Antibody mutations against ThiS

The target is the sulfur carrier protein ThiS from Vibrio: MQIKINDQTYSFEDGLTLSAVIDRQTLPQSGSVYALNEQIIPKVNWEKTPLKDGDEIALFQVIAGG

The starting antibody Fv, numbered sequentially along each chain, is: VH: EVQLVESGPSLVKPSQTLSLTCSVTGDSSINKAWNWIRKFPGNKLEFMGYIILAGYTIYKPSLKSRISITRDTSKNQYFLQLNSVTAEDTATYYCAREHQGLTRIDNRIDYWGQGTSVTVSS VL: DIQMTQTTSSLSASLGDGITISCRASQDISSYLNWYQQKPDGTVKLLIYYASTLQSGVPSRFSGSGSGTDYSLTISNLEQEDIATYFCQQDNSLPYTFGGGTKLEIK

Computed backbone of the complex, before any changes:
Amino acid sequence: MQIKINDQTYSFEDGLTLSAVIDRQTLPQSGSVYALNEQIIPKVNWEKTPLKDGDEIALFQVIAGG
Amino acid sequence: EVQLVESGPSLVKPSQTLSLTCSVTGDSSINKAWNWIRKFPGNKLEFMGYIILAGYTIYKPSLKSRISITRDTSKNQYFLQLNSVTAEDTATYYCAREHQGLTRIDNRIDYWGQGTSVTVSS
Amino acid sequence: DIQMTQTTSSLSASLGDGITISCRASQDISSYLNWYQQKPDGTVKLLIYYASTLQSGVPSRFSGSGSGTDYSLTISNLEQEDIATYFCQQDNSLPYTFGGGTKLEIK
């Protein structure tokens, strides 16, 4: 599957969750907001959120700790 | 090319609500924060707040009780409302695009609108 | 809030000269410091971000340096188009804060 994270496109095997992609790409966790297809995904739901081909992830880094 | 254009009234009476629109063209990216920044007489700049495409907002704490930033995704427009204005709110108001990178070192406000001058006076 | 100080409010220099504009933060901002140019017509452009990284399309005669609390913008080989006011801004912490600006005039 191909996933867009901000301005970059990545290829992953099918069946990964948002938390798996965050871990694999060493993306920020603390102080960060993730949106999947323009919908905010709270941290408690990252591991429960499956990704599919063509999904768009927006990462925003909230400077004050989150 | 990215363009931001502020619009709204140039004169607002004290105690009223200031309402401004930022119209954006040439941008379809999702990793942006849309800032409102104002410049007072005497060249002092103040960050007011921003909104991201997902609707999450950040406000300067001193403005939090009076400010609202919203968006219309269908028109690629962002709105500032500032309630209960006084003469101290007289300023040039800018909207500005903030790029959000994968690492924090790539974050920057990279495009500004032309600004719109607002006077608060009786 | 982090206070940003540009102690020089205006500078006058000749074409072809180099100048340096200083900016000081009230606390360590870990190089999260940006520089902007506002021309007399009101147009604002980003010049430098993360203290020393040149924004795409900005001439290489602009450079940034510094760390901790002390930062500088250097403009070499001054041109007429460099007449503007220059602002520093920190994005280490919210709310973002700006310096008071340094107005550059070419004599």
């Amino acid at each position: 599957m191909q996933i867009k994270i901000n301005d970059q496109t990545y290829s992953f095997e099918d069946g990964l969750t948002l938390s798996a992609v965050i871990d694999r790409q060493t993306l920020p966790q603390s102080g960060s907001v993730y949106a999947l297809n323009e919908q905010i995904i709270p941290k408690v739901n990252w591991e429960k959120t499956p990704l599919k081909d063509g999904d768009e992830i927006a990462l925003f880094q909230v400077i004050a700790g989150g | 090319e990215v363009q931001l254009v502020e619009s709204g009234p140039s004169l607002v009476k004290p105690s009223q609500t200031l309402s401004l629109t930022c119209s954006v063209t040439g941008d379809s990216s999702i990793n942006k924060a849309w800032n409102w920044i104002r410049k007072f007489p005497g060249n002092k700049l103040e960050f007011m707040g921003y909104i991201i495409l997902a609707g999450y907002t950040i406000y300067k704490p001193s403005l939090k009780s009076r400010i609202s930033i919203t968006r219309d995704t269908s028109k690629n427009q962002y709105f500032l409302q500032l309630n209960s204005v006084t003469a101290e709110d007289t300023a040039t108001y800018y909207c500005a695009r903030e790029h959000q990178g994968l690492t924090r070192i790539d974050n920057r406000i990279d495009y500004w609108g032309q600004g719109t001058s607002v006077t608060v006076s009786s | 809030d982090i206070q940003m100080t540009q102690t020089t409010s205006s500078l006058s220099a000749s074409l072809g000269d180099g100048i340096t504009i200083s900016c000081r933060a009230s606390q360590d901002i870990s190089s999260y410091l940006n520089w902007y140019q506002q021309k007399p017509d009101g147009t604002v452009k980003l010049l430098i971000y993360y203290a020393s990284t040149l924004q795409s399309g900005v001439p290489s005669r602009f450079s940034g340096s510094g760390s901790g609390t002390d930062y500088s913008l250097t403009i070499s080989n001054l041109e007429q188009e460099d007449i503007a006011t220059y602002f520093c801004q920190q994005d280490n912490s919210l709310p973002y804060t700006f310096g008071g600006g340094t107005k550059l005039e070419i004599k």

All structures and binding effects here are inferred by computation, not observed.

1. What does heavy I52Y/A54K/L102Y do, given that I52 rests on target F60, A54 on target E38 and I40, and L102 on target I5 and N6? Computed binding goes down sharply from the start. No reliable pose emerges, so the cause is unclear, though three larger side chains may crowd the interface.

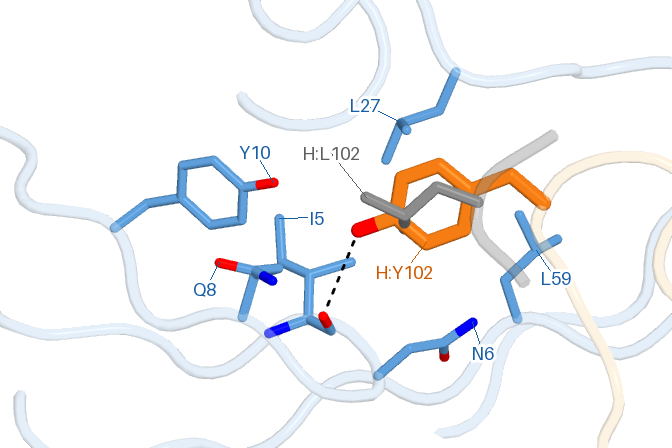
Heavy L102Y near target I5, N6 and Y10, with the old side chain gray, the new one orange and target residues blue. In every panel, a dashed line is a polar contact in that particular model; the description keeps to bonds found in a majority of the models.

2. Heavy A54 lies against target E38 and I40, and heavy R104 against target I63, so how does heavy A54F/R104N fare? Again computed binding goes far down, and the complex cannot be modelled with confidence. Phenylalanine may be too bulky, or asparagine too short to replace arginine's long stem.

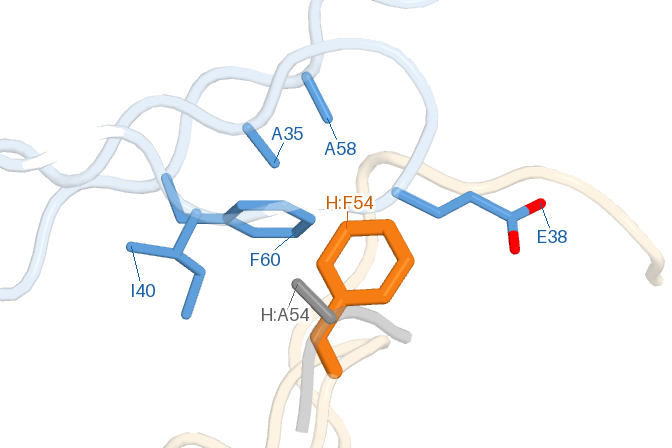
Heavy A54F beside target E38, I40 and F60.

3. What follows from heavy Y56N/I58H, where Y56 covers target V33, I40 and V62, and I58 grazes target V62? Computed binding goes down steeply, with no dependable pose. Smaller or more polar side chains probably make a poor cover for this hydrophobic patch.

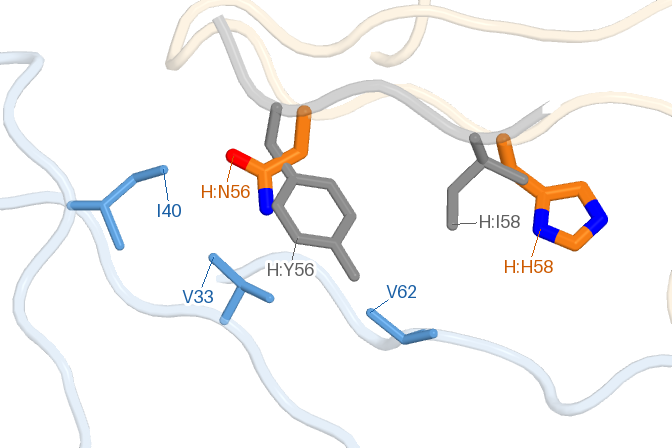
Heavy Y56N/I58H with target V33, I40 and V62.

4. Heavy I30 touches target E56 and A58, while light Y96 has no lasting contact; what about heavy I30Y with light Y96G? Computed binding goes down. Heavy Y30 hydrogen-bonds to target E38 but leaves target A58, and light G96 only brushes target G65. Losing the light-chain ring might loosen the antibody's loops, but the contacts do not settle it.

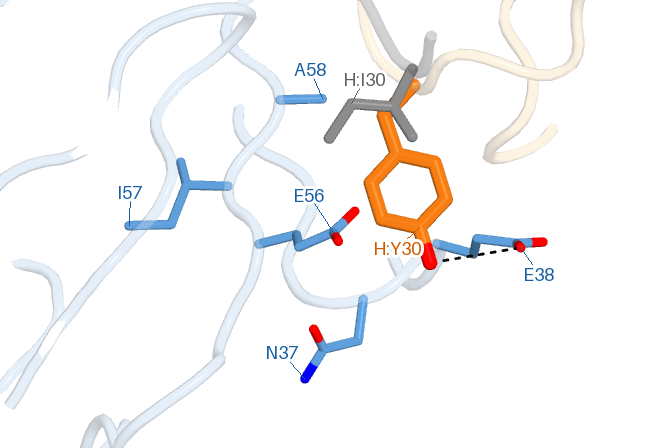
Heavy I30Y near target E38, E56 and A58.

5. How does heavy S28K/L53H compare, when S28 stays clear of the target and L53 leans on target E38? Computed binding goes up, making this the best design so far. Heavy H53 keeps the contact and adds a hydrogen bond, plausibly suiting a carboxylate better than leucine does. Heavy K28 makes no stable contact, though its charge could help near an acidic surface.

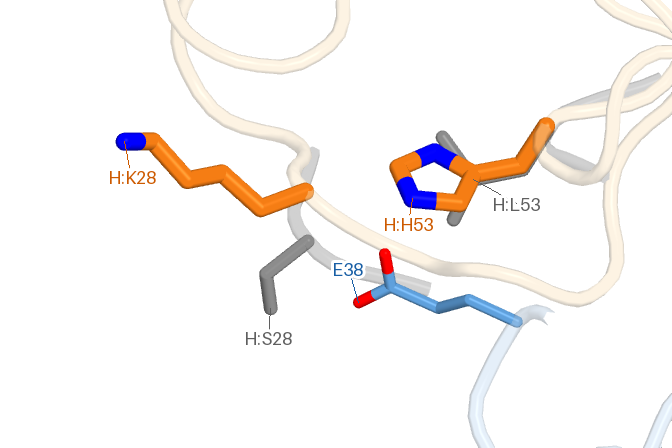
Heavy S28K/L53H with target E38.

6. With heavy H53 hydrogen-bonded to target E38, and heavy A54 against target E38 and I40, what does heavy H53G/A54K change? Computed binding holds about level, and the variant is not kept. Heavy G53 scarcely reaches target E38, but heavy K54 bonds to it backbone to backbone and framework heavy R71 forms a salt bridge with it. These gains may offset the loss of the histidine's bond and of one between heavy N31 and target D7.

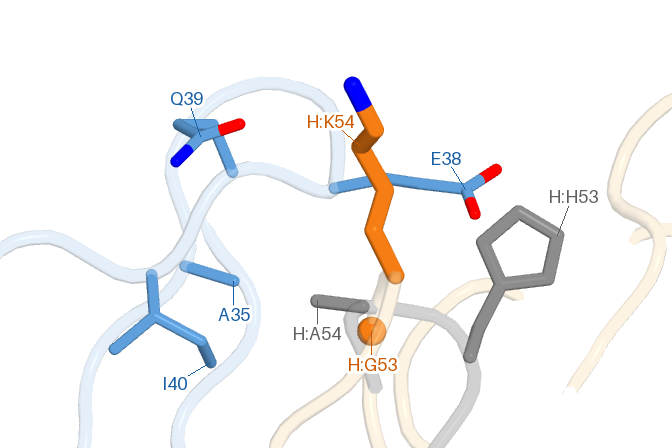
Heavy H53G/A54K near target E38, Q39 and I40.

7. What happens with heavy I30Q/H53G, where I30 now touches target E38 and E56, and H53 bonds to target E38? Up goes computed binding, and both mutations are kept. Heavy Q30 hydrogen-bonds to target E56 and the backbone of target E38, while heavy G101 and L102 gain backbone bonds to target Q61. An amide probably suits this polar edge, and glycine may leave it room.

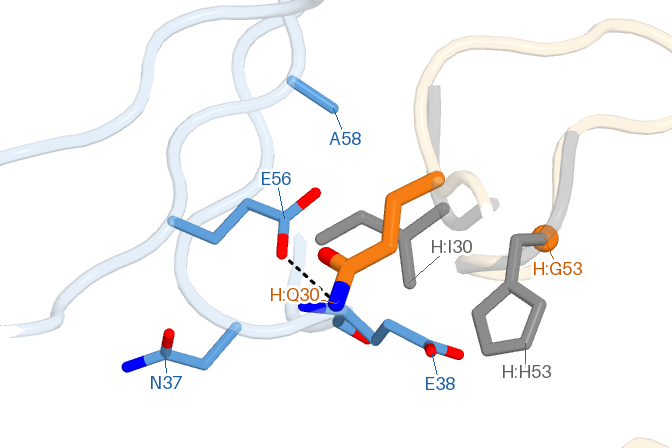
Heavy I30Q/H53G beside target N37, E38 and E56.

8. Heavy A54 still meets target E38 and I40, and heavy G55 has no regular partner, so what does heavy A54K/G55D bring? Computed binding goes up, and the pair joins the best design so far. Heavy K54 bonds backbone to backbone with target E38, heavy I52 gains target V33 and I40, and heavy D55 stays off the target. Although heavy Q30 loses its bond to target E56, the CDR-H2 loop seems better seated.

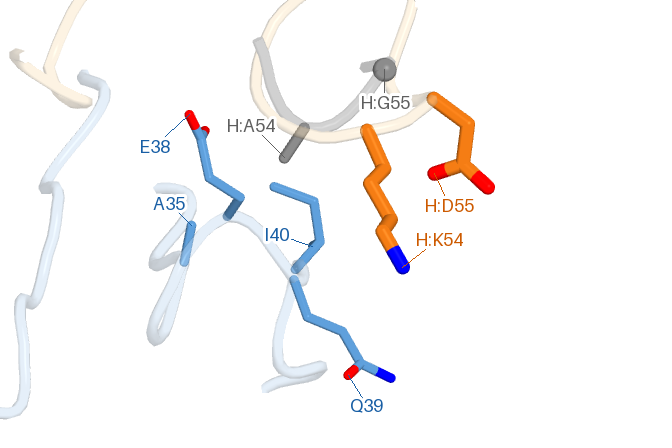
Heavy A54K/G55D near target E38, Q39 and I40.

9. What is the effect of heavy Q30L/G101R, given that Q30 contacts target N37, E38 and E56, and the G101 backbone bonds to target N6? Computed binding goes down. Heavy R101 preserves that bond, but heavy L30 retains only packing on target E38. Heavy K54 loses its backbone bond, and heavy I52 and Y56 leave target I40, suggesting that the pose has shifted unfavorably.

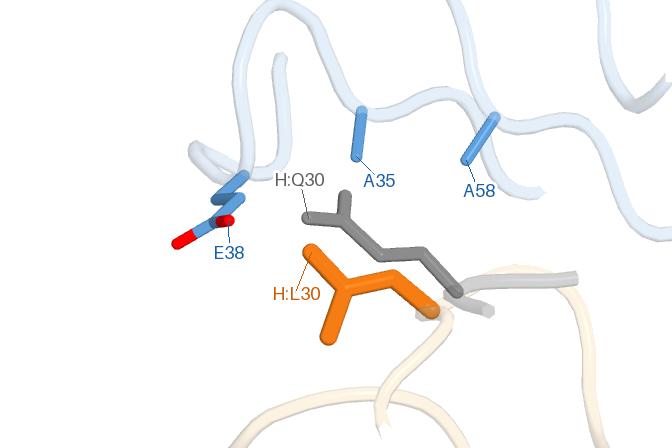
Heavy Q30L near target A35, E38 and A58, with the old binder laid onto the new pose.

10. Heavy Q30 bonds to the backbone of target E38, heavy K32 skims target F60, and heavy Y56 covers target V33 and I40; how does heavy Q30Y/K32Y/Y56W do? Computed binding goes a long way down. Heavy Y30 reaches target K4, I57 and A58 and bonds to the target N6 backbone instead. Heavy Y32 still only skims, and heavy W56 adds target V62. The wider contacts do not explain the drop, though the rings may strain the fit.

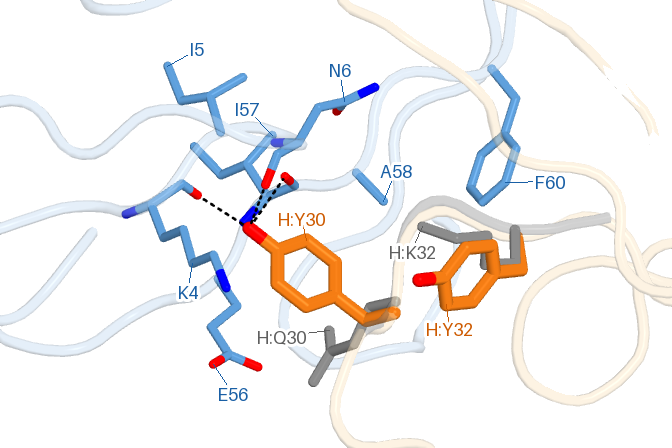
Heavy Q30Y/K32Y with target K4, N6, E56 and F60.

11. What comes of heavy G53Q/L102M, where G53 hardly meets target E38, and L102 contacts target I5, N6 and Q8 and bonds to target Q61? The variant sends computed binding down. Heavy M102 loses target Q8 and Q61. Heavy Q53 reaches target A35, E38, I40 and F60, but heavy K54's backbone bond disappears, so filling that space may displace the loop.

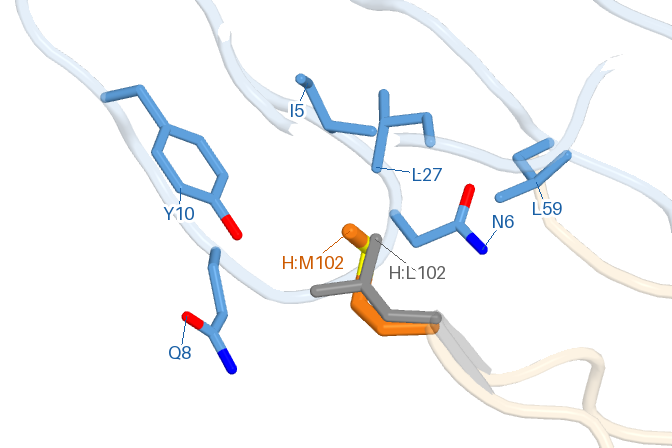
Heavy L102M near target I5, N6 and Q8.

12. Heavy G101 bonds to target N6, heavy I105 has no persistent contact, and light D91 grazes target I63; what about heavy G101A/I105V with light D91S? Computed binding goes up, and all three are carried forward. Heavy A101 only brushes target N6, D7 and L59, while heavy V105 and light S91 stay off the target. The benefit may be indirect: heavy R104 now lies against target Q61, and light L94 bonds backbone to backbone with target I63, although heavy L102 loses its bond to target Q61.

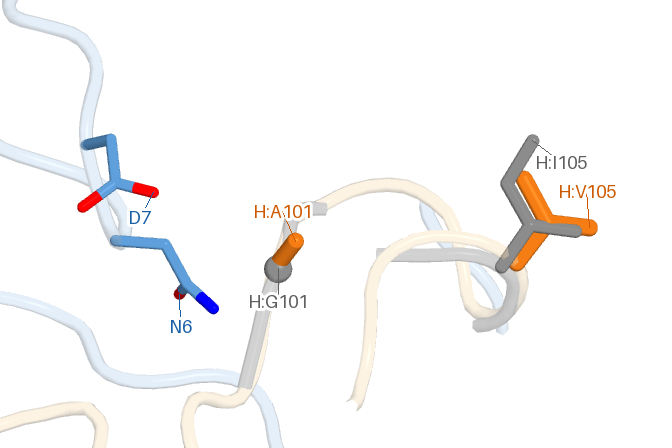
Heavy G101A/I105V with target N6 and D7.

13. How does heavy N31L/R104M behave, when N31 touches target N6 and hydrogen-bonds to target D7, and R104 lies along target Q61 and I63? Computed binding goes down heavily, leaving no trustworthy pose. Leucine cannot replace the asparagine's side-chain hydrogen bonding, and methionine lacks arginine's charge; either could matter.

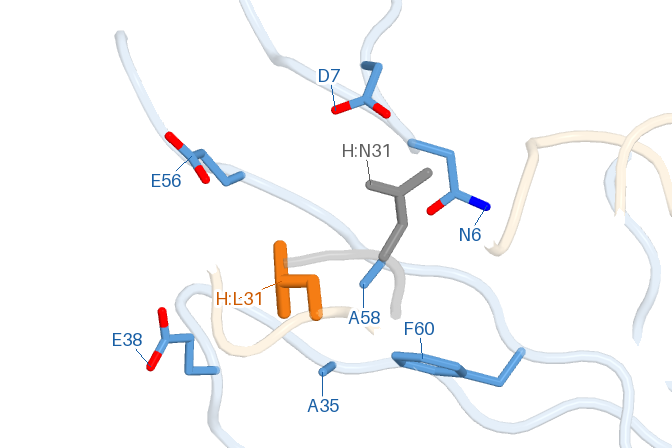
Heavy N31L near target N6 and D7.

14. With heavy Q30 bonded to the backbone of target E38, and heavy H99 to target D7, what does heavy Q30R/H99Q do? It takes computed binding down. Heavy R30 forms salt bridges with target E38 and E56 but gives up the backbone bond, and heavy Q99 barely reaches target D7. The new charge pairs apparently fail to repay the lost hydrogen bonds.

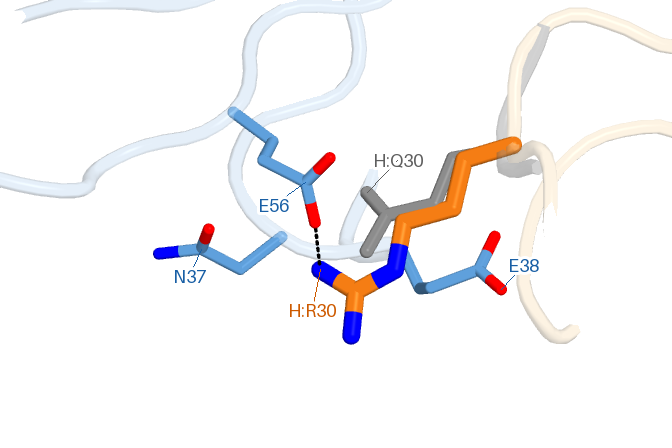
Heavy Q30R beside target N37, E38 and E56.

15. Heavy Y56 sits on target V33 and I40, and heavy N107 brushes target Q61, so where does heavy Y56W/N107K lead? Computed binding goes far down. Heavy W56 adds target V62 and heavy K107 remains peripheral, but heavy I52 loses target V33 and I40. The larger ring may push its neighbor off the patch.

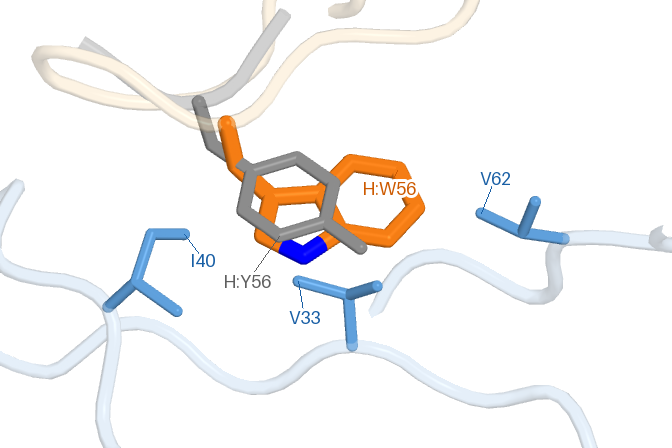
Heavy Y56W over target V33, I40 and V62.

16. What results from heavy G53K/Y56R, where G53 just reaches target E38 and Y56 covers target V33 and I40? Computed binding goes down sharply, and no credible pose is found. Long, charged side chains are probably ill suited to this largely hydrophobic surface.

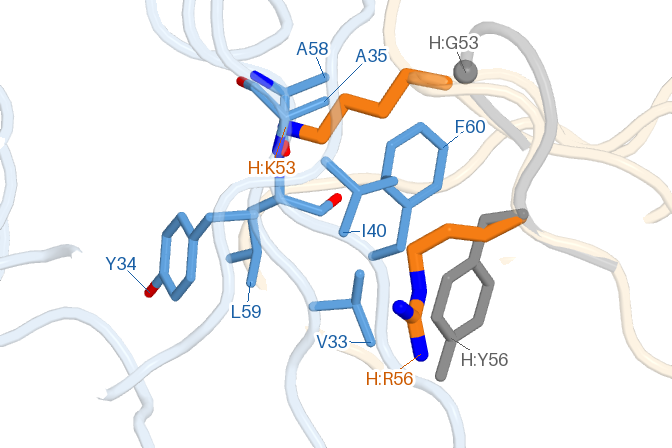
Heavy G53K/Y56R near target V33, I40 and F60, with the variant laid onto the earlier design's pose.

17. How does heavy K32R/L102Y fare, given that K32 skims target F60 and L102 rests on target N6 and Q8? Computed binding goes down by a wide margin. Heavy R32 makes only glancing contacts, while heavy Y102 moves to target I5, Y10 and L27 and hydrogen-bonds to target Q25. Light L94 loses its backbone bond to target I63, so accommodating the ring may tilt the antibody.

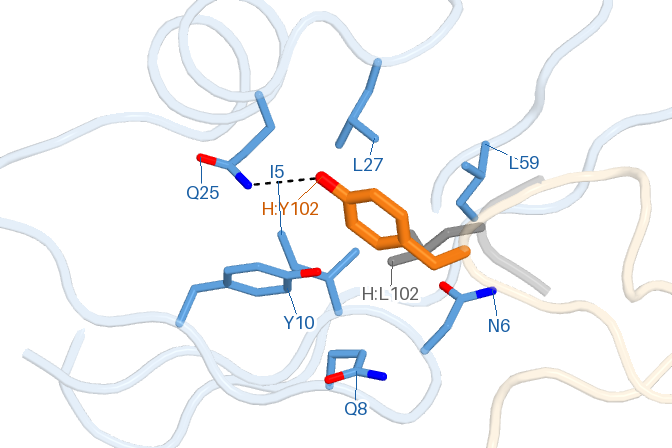
Heavy L102Y among target I5, Y10, Q25 and L27.

Variant 12 is the best overall, with a confidently modelled interface and computed binding far above the start. It carries heavy S28K/I30Q/L53G/A54K/G55D/G101A/I105V and light D91S: VH: EVQLVESGPSLVKPSQTLSLTCSVTGDKSQNKAWNWIRKFPGNKLEFMGYIIGKDYTIYKPSLKSRISITRDTSKNQYFLQLNSVTAEDTATYYCAREHQALTRVDNRIDYWGQGTSVTVSS VL: DIQMTQTTSSLSASLGDGITISCRASQDISSYLNWYQQKPDGTVKLLIYYASTLQSGVPSRFSGSGSGTDYSLTISNLEQEDIATYFCQQSNSLPYTFGGGTKLEIK

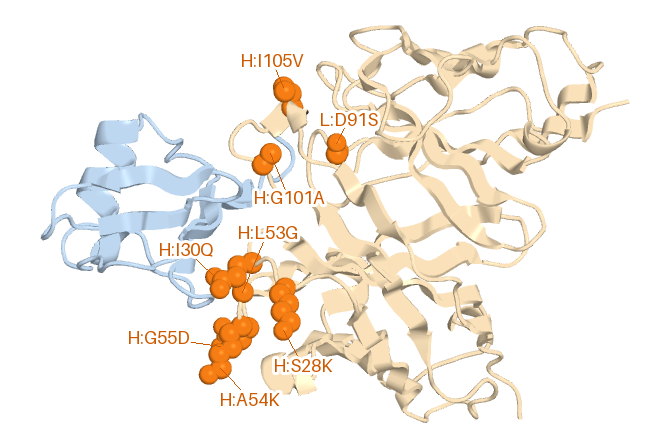
The final complex, with the target pale blue, the binder pale orange and side chains that differ from the start as orange spheres.

What does ThiS want from a binder? Because mutations came in groups, individual preferences remain inferences. The predictions favor covering target V33, I40, F60 and V62 with the hydrophobic side chains of heavy I52, Y56 and I58. Around target E38, they favor an amide at heavy 30, glycine at heavy 53, a backbone bond from heavy K54 and a salt bridge from heavy R71.

Along target N6, D7 and Q8, they favor hydrogen-bonding side chains at heavy N31 and H99, a small residue at heavy 101 and leucine at heavy 102. Heavy Q100 links target N6 to F60 and Q61, while the long side chain of heavy R104 and the backbone of light L94 hold target I63.

The predictions argue against replacing heavy Y56 or R104, against tyrosine at heavy 30 or 102, and against long side chains at heavy 53. They tend to favor keeping the backbone bonds to target E38 and I63 over adding bulk for extra contacts.